The target is a shikimate kinase from the Asgard group of archaea, or possibly one domain of that protein.

Target sequence: MKFLMIFGPAAVGKMAVGFELAQMTGFKVFHNHMTIEPLIRIFPHGSPHFKRLDKEFRFRIFEEAAISDLKGLIFTMVWALGIKADEDYVTEIVNIFSAQDIETNFVELEADQKIRLERNKTRLRLEEKPSKRDLEWSEDSVKKMDRDYRLNSSPTQPFEYSPNYIKINNTYLSASETAKLIKKHFNI

Starting minibinder sequence: MSASDFKGMSLSELLAEFARRMQEAKAVANSDLSPEEKRQRLLELYEQLYRILSLAFGFLDDGPNVSDADQQEMYRFWDWFDDFEFLYIKR

In silico complex, binder last:
Amino acid sequence: MKFLMIFGPAAVGKMAVGFELAQMTGFKVFHNHMTIEPLIRIFPHGSPHFKRLDKEFRFRIFEEAAISDLKGLIFTMVWALGIKADEDYVTEIVNIFSAQDIETNFVELEADQKIRLERNKTRLRLEEKPSKRDLEWSEDSVKKMDRDYRLNSSPTQPFEYSPNYIKINNTYLSASETAKLIKKHFNI
Amino acid sequence: MSASDFKGMSLSELLAEFARRMQEAKAVANSDLSPEEKRQRLLELYEQLYRILSLAFGFLDDGPNVSDADQQEMYRFWDWFDDFEFLYIKR
């Protein structure tokens, strides 16, 4: 089986690309929150008990996937680069798969902040024009995440965690076009 | 808590419910409420948003009755949900 980790900043389309790639490959998407439902009924979100069990359930799913007959598994996250806790978390996941001789395939997505701001404004279902307050909030969240965290690599701080990696600027690409580049690069 | 409120809704109704609560979450995040009040209100909305998405994605499991447009909206909502969690719930 193959394992992919897709990461990138707010509104870059991590899940949309993940689902398009899954449709092309027969891989499964592991949603970051699939483990929350049993816990939410018992423990307050953010409590130590919730945090431990949420991680344990997620990691047990990774362990079972690594020894399974699945074609592949796609995991998405926001990775705060340079934060030790985030890197340690990624390393723990990588070690589960490498113990089964499964190499992790890393995908970094990036896009111009202007375009990510436009993506974050989408209100297809409501058919209402966004209010001035809605527009201000949307810009604040994307800008706040970009300001407060390093969410993409750069020429001065390149991604050096693994050579098994592709970085794709999807500013002018659809989720499908982005997924095709990923598929081609990793020959999956 | 509110799981029974969403039971039996169509996919279109679930997506409309998600969009409405997404706007409420935006309003709470941008409000003058104290940090503790914001956290409590945002956690309640987070749980409701999660339940709506879980039900909506169940329609994909039931086969090909989901239009391409609805499917793409579901992907965008899930991306937004993950970004919301990163910014307001886990940090």
């Amino acid at each position: 089986m193959k394992f992919l980790m897709i990461f990138g900043p707010a509104a870059v389309g991590k899940m949309a690309v993940g689902f398009e790639l899954a449709q092309m490959t027969g891989f499964k998407v592991f949603h970051n929150h699939m483990t929350i439902e049993p816990l939410i009924r018992i423990f307050p979100h953010g409590s130590p008990h919730f945090k431990r069990l949420d991680k344990e359930f997620r990691f047990r799913i990774f362990e079972e996937a690594a020894i399974s007959d699945l074609k592949g598994l796609i995991f998405t996250m926001v990775w705060a680069l340079g934060i030790k806790a985030d890197e340690d978390y990624v390393t723990e996941i990588v070690n589960i798969f490498s113990a089964q001789d499964i190499e992790t395939n890393f995908v970094e997505l990036e896009a111009d902040q202007k375009i990510r701001l436009e993506r974050n404004k989408t209100r297809l279902r409501l058919e209402e024009k966004p209010s001035k307050r809605d527009l201000e909030w949307s810009e604040d969240s994307v800008k706040k995440m970009d300001r407060d965290y390093r969410l993409n690599s750069s020429p001065t701080q390149p991604f050096e965690y693994s050579p098994n990696y592709i970085k794709i600027n999807n500013t002018y690409l659809s989720a499908s076009e982005t997924a095709k580049l990923i598929k081609k690069h990793f020959n999956i | 808590m509110s799981a029974s409120d969403f039971k039996g809704m169509s996919l279109s109704e679930l997506l409309a419910e998600f969009a409405r609560r997404m706007q409420e979450a935006k309003a709470v995040a941008n409000s003058d409420l104290s940090p503790e009040e914001k956290r409590q209100r945002l956690l309640e909305l987070y749980e409701q948003l999660y339940r709506i998405l879980s039900l909506a994605f169940g329609f994909l499991d039931d086969g090909p009755n989901v239009s391409d447009a609805d499917q793409q909206e579901m992907y965008r909502f899930w991306d937004w949900f993950d970004d919301f969690e990163f910014l307001y719930i886990k940090r």

The site takes in the target's A10–M15 stretch, where a loop enters a helix, the helical surface from H33 to I40, a patch around V78 and M145, and the region near R125 and W137. All structures and binding outcomes here come from computation, not measurement. Mutations always refer to the binder, and each variant is compared with its parent, the best design so far.

## Variant 1

Binder L15, in helix 1, touches target R125, while F86, in helix 3, nestles against target V78, A80, M145 and Y149. Does L15→I + F86→Y make a weaker binder?

Prediction: Yes, weaker. The pose shifts, I15 has no lasting contact, and Y86 keeps only target V78 and M145. A hydroxyl may suit this greasy patch poorly, though either mutation could be responsible.

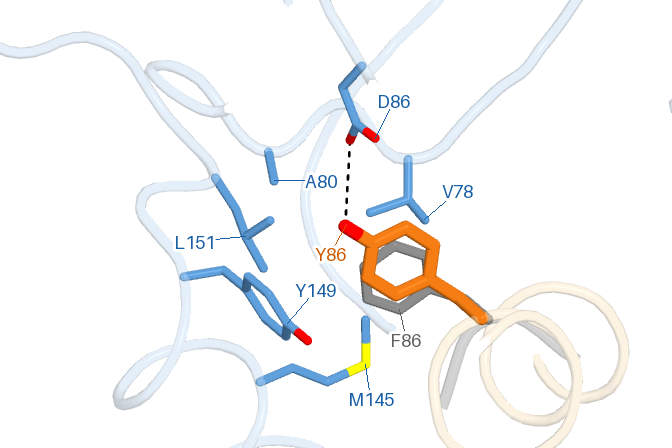
F86→Y near target V78, A80, M145 and Y149, with the old side chain gray, the new one orange and target residues blue. Here and below, any dashes link polar atoms that lie close in one sampled model; the text goes by what most predictions agree on, which may be fewer bonds.

## Variant 2

Binder A3, in the opening loop, makes no regular contact. D79, in helix 3, touches target G13 and hydrogen-bonds to the M15 backbone. Would A3→Y + D79→E be preferred over the parent?

Prediction: Yes, it binds better and becomes the parent. E79 hydrogen-bonds to the target backbone from V12 through M15 and forms a salt bridge with K14. The extra methylene probably lets the carboxylate reach this cradle of backbone amides. Y3 stays uninvolved, which points to E79 without isolating it.

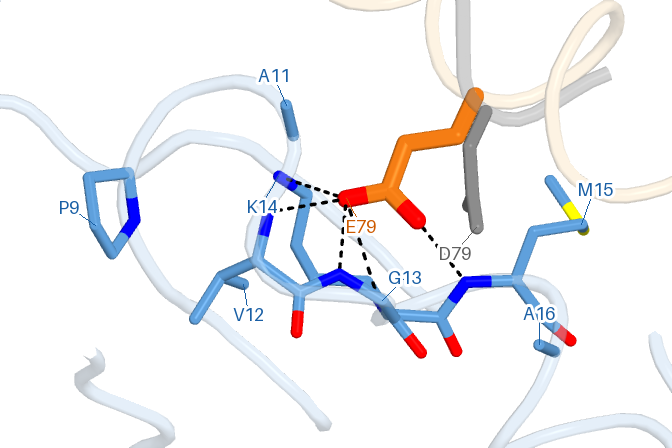
D79→E beside target A11 through A16.

## Variant 3

Binder F57, in helix 2, rests on target F19, and E73, in helix 3, forms a salt bridge with target R125. Is F57→L + E73→L a help, a hindrance or neither?

Prediction: Neither, so the parent stays. L57 loses contact, and L73 leans on target R123 instead. The lost interactions appear dispensable, or the new contact offsets them.

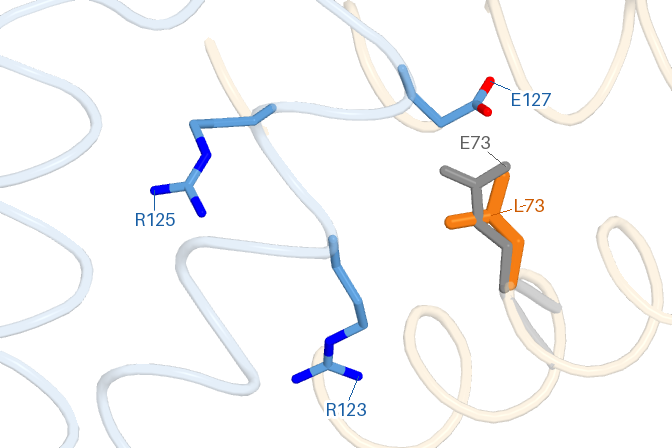
E73→L near target R123, R125 and E127.

## Variant 4

Binder Y50, in helix 2, lies against target H33, E37 and I40. Q72, in helix 3, grazes target A16 and E20. Does Y50→H + Q72→H weaken binding?

Prediction: No, binding is about unchanged, and the parent stays. H50 touches target H33, I36 and E37 and hydrogen-bonds to the H33 backbone, while H72 has no persistent partner. The smaller ring seems an adequate substitute.

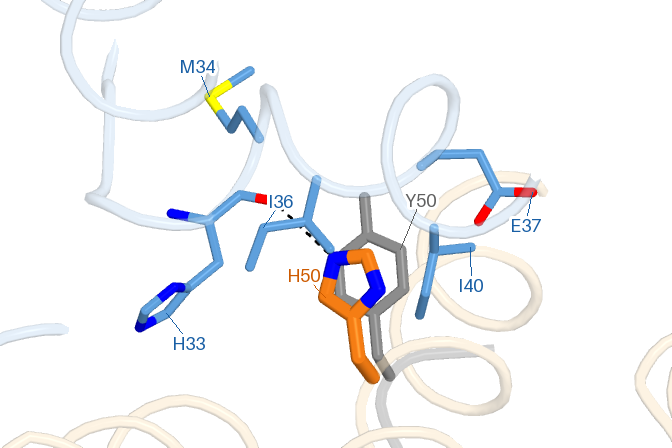
Y50→H with target H33, I36, E37 and I40.

## Variant 5

Binder N30, in helix 1, brushes target W137 and D140, and E79 grips the target's V12–M15 backbone and K14. Would N30→L + E79→T be favored over the parent?

Prediction: No, the parent binds better. The pose shifts and L30 settles against target E136, W137 and D140, but T79 loses its hold. Short and uncharged, threonine probably cannot replace the carboxylate.

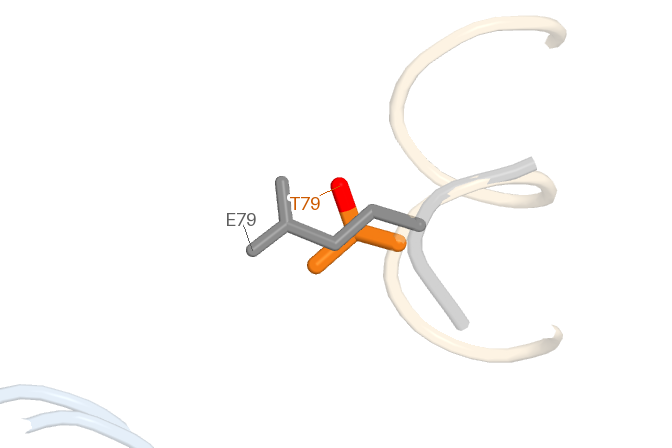
E79→T with the old binder laid onto the new pose and no target residue close enough to draw.

## Variant 6

Binder F81, in helix 3, contacts target H33. K90, in the closing loop, sits near the like charge of target R58. What is the verdict on F81→Y + K90→R?

Prediction: A hindrance. Y81 still meets target H33, and R90 only skims target V78. Binder K26 loses a hydrogen bond to target S138, and binder D83 leaves target M145, but the contacts offer no clear cause.

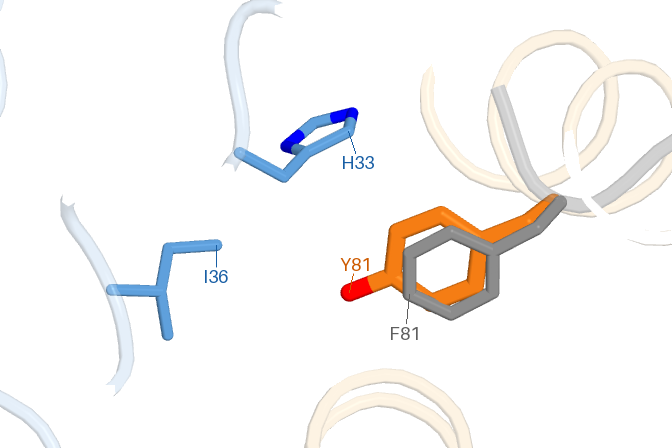
F81→Y beside target H33 and I36.

## Variant 7

Binder Y50 lies on target H33, E37 and I40, and E79 pairs with target K14 and the nearby backbone. Does Y50→H + E79→R make a weaker binder?

Prediction: Yes, far weaker. In a different pose, R79 forms a salt bridge with target E128, and H50 meets target I40 and H45. Since Y50→H is tolerated in variant 4, the likely cause is a positive charge where lysine and backbone amides favor a negative one.

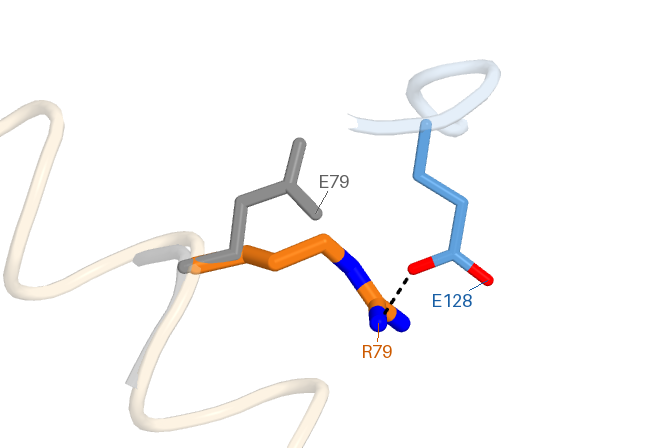
E79→R and target E128, with the old binder laid onto the new pose.

## Variant 8

Binder F57 touches target F19. W78, in helix 3, lies against target M15, H31 and H33, hydrogen-bonding to the last. Would F57→Y + W78→M be preferred over the parent?

Prediction: Yes, it binds better, and both mutations carry forward. Y57 meets target M34, M78 fits against target M15, F19 and H31, and binder D82 gains a hydrogen bond to H31. Flexible methionine may fit more easily than a rigid indole, though the credit cannot be divided.

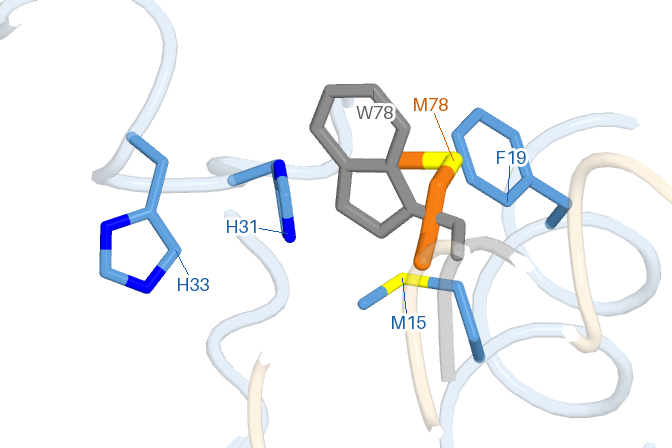
W78→M among target M15, F19, H31 and H33.

## Variant 9

Binder R20, in helix 1, has no regular partner, while F86 occupies the patch of target V78, A80, M145 and Y149. Does R20→Q + F86→K help, hinder or do neither?

Prediction: It hinders greatly. The binder cannot be placed reliably, so its new contacts are unknown. The cost of putting a charge into a hydrophobic patch is a plausible reason.

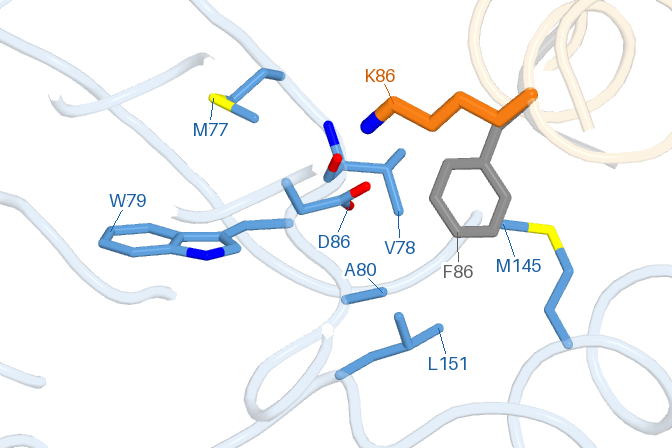
F86→K laid onto the earlier design's pose, near target V78, A80, D86 and M145.

## Variant 10

Binder M22, in helix 1, grazes target L124, and F81 rests against target H33. Does M22→Y + F81→S weaken binding?

Prediction: Yes, it is weaker. Y22 only brushes target N120 and S141, and S81 loses contact. Serine is probably too small to cover H33, although variant 6 shows that keeping a ring is no guarantee.

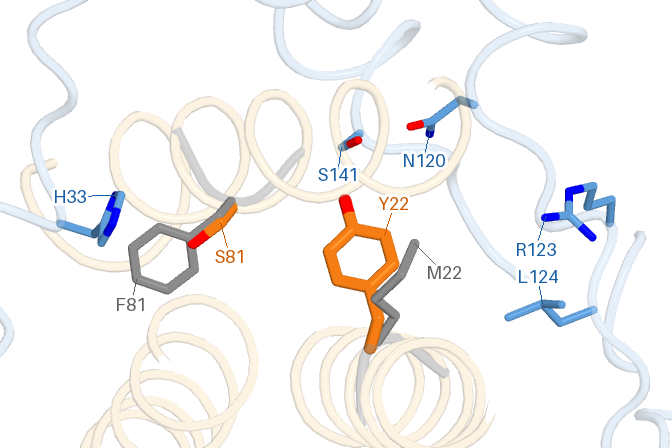
M22→Y + F81→S with target H33, N120, L124 and S141.

## Variant 11

Binder M22 lightly touches target L124. The terminal R91 forms a salt bridge with target D86 and lies on target Y149. Would M22→W + R91→Y be chosen over the parent?

Prediction: No, the parent binds far better. W22 finds no stable partner, while Y91 keeps target Y149 and hydrogen-bonds to target D86. Binder N30 and D82 lose hydrogen bonds to target E139 and H31. Bulky rings may disturb the fit, but the contacts do not explain so large a drop.

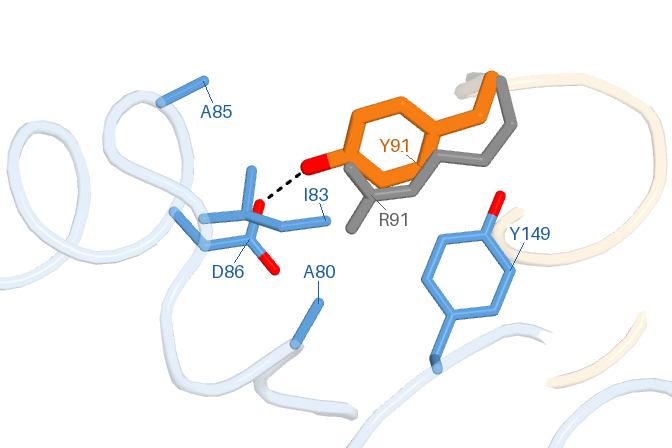
R91→Y near target A80, D86 and Y149.

## Variant 12

In helix 2, binder Y46 touches target H45, and Y50 contacts target H33, I36 and E37, with hydrogen bonds to the backbone. R91 pairs with target D86. What is the verdict on Y46→F + Y50→T + R91→Q?

Prediction: A help, and this becomes the parent. F46 spreads across target I36, I40 and H45, T50 meets target I36, E37 and I40, and binder L53 and Y57 reach target H33. Trimming both tyrosines may seat helix 2 more snugly on the isoleucines. Q91 loses contact, so the terminal salt bridge appears unnecessary.

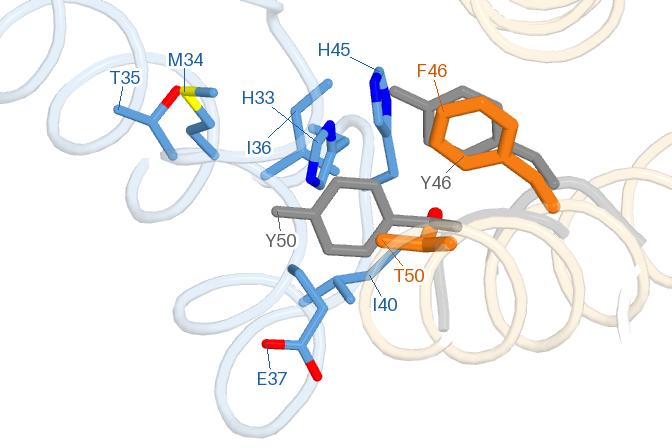
Y46→F + Y50→T against target H33, I36, E37, I40 and H45.

## Variant 13

Binder M22 and A29, in helix 1, make no lasting contacts, and W80, in helix 3, skims target N120. Does M22→L + A29→D + W80→Q make a weaker binder?

Prediction: Yes, weaker. L22 and Q80 both meet target W137, and D29 bridges to target K144 but sits near negatively charged D140. The pose shifts, and binder F46 and Y57 leave target I40 and M34. The new contacts may come at the expense of helix 2.

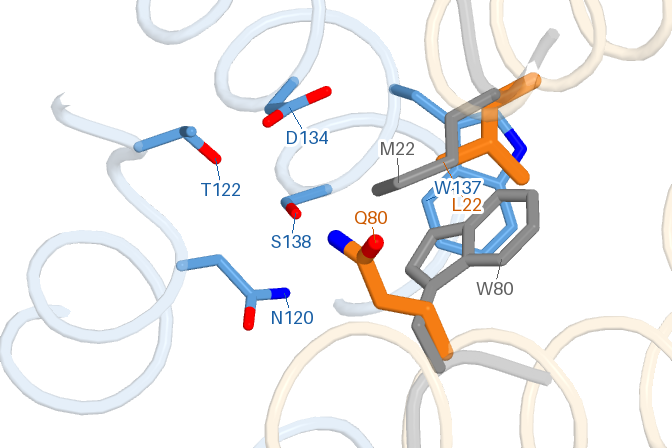
W80→Q + M22→L near target N120, T122, W137 and S138.

## Variant 14

Binder S12, in helix 1, has no regular contact. T50 touches target I36, E37 and I40, and F86 covers target V78, A80, M145 and Y149. Would S12→E + T50→Y + F86→V be preferred over the parent?

Prediction: No, the parent is far stronger. E12 stays uninvolved and Y50 adds a hydrogen bond to target E37, but V86 loses target A80 and Y149. Earlier parents accommodate Y50, so an underfilled patch at binder position 86 is the likelier cause.

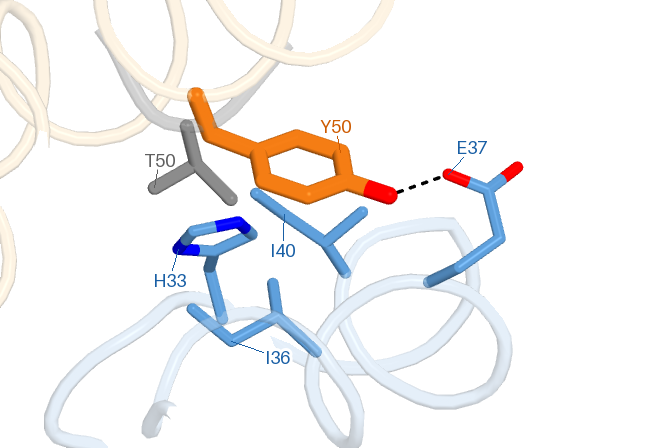
T50→Y with target H33, I36, E37 and I40.

## Variant 15

Binder L15 grazes target R123, K26 in helix 1 brushes target N120, W137 and S138, and E47 in helix 2 touches target I40. Is L15→D + K26→Q + E47→I a help, a hindrance or neither?

Prediction: A hindrance. D15 forms a salt bridge with target R125, Q26 meets target W137 and D140, and I47 keeps target I40. Binder E73, however, loses its salt bridge to target R123. Variant 3 tolerates replacing E73, so the cause remains unclear.

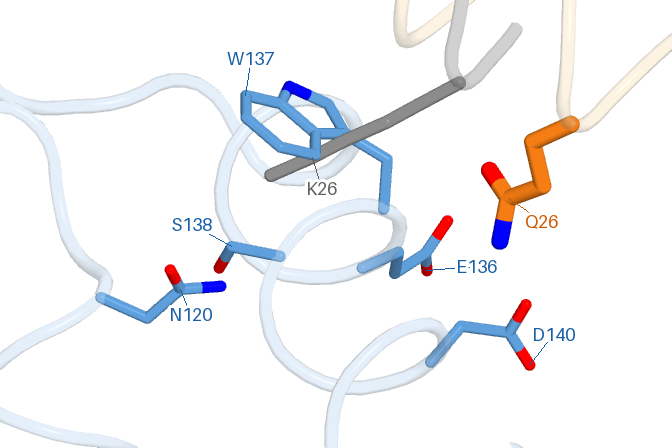
K26→Q near target N120, W137, S138 and D140.

## What the predictions favor

The best design is variant 12, which carries A3→Y + Y46→F + Y50→T + F57→Y + W78→M + D79→E + R91→Q. It is predicted to bind far better than the start, with a confidently modelled interface.

Final sequence: MSYSDFKGMSLSELLAEFARRMQEAKAVANSDLSPEEKRQRLLELFEQLTRILSLAYGFLDDGPNVSDADQQEMYRFMEWFDDFEFLYIKQ

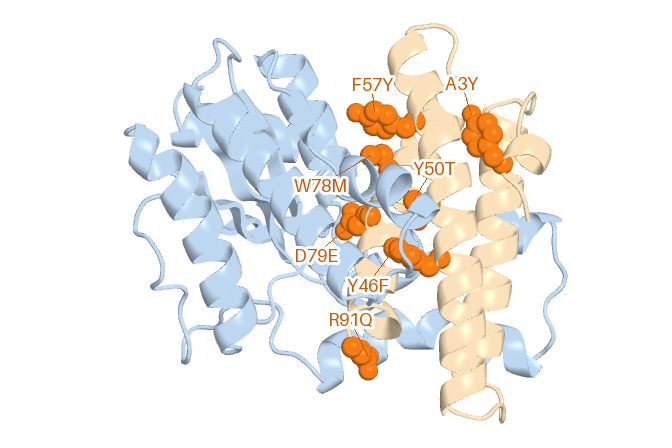
The final complex, with the target pale blue, the binder pale orange and side chains that differ from the start as orange spheres.

No mutation is tested alone, so these preferences are inferences. The predictions most clearly favor two anchors on binder helix 3: glutamate at 79 for the target's V12–M15 backbone and K14, which binder D83 also engages, and phenylalanine at 86 for target V78, A80, M145 and Y149.

Around them, they favor flexible, hydrophobic M78 against target M15, F19 and H31, and F81 against target H33. On binder helix 2, nonpolar F46 and compact T50 suit target I36 and I40, while Y57 covers target H33 and M34.

They argue against a short neutral or positive side chain at binder position 79, and against a smaller, charged or hydroxyl-bearing one at 86. Extra contacts from helix 1 are no reliable gain, especially when the main anchors or the seating of helix 2 are lost.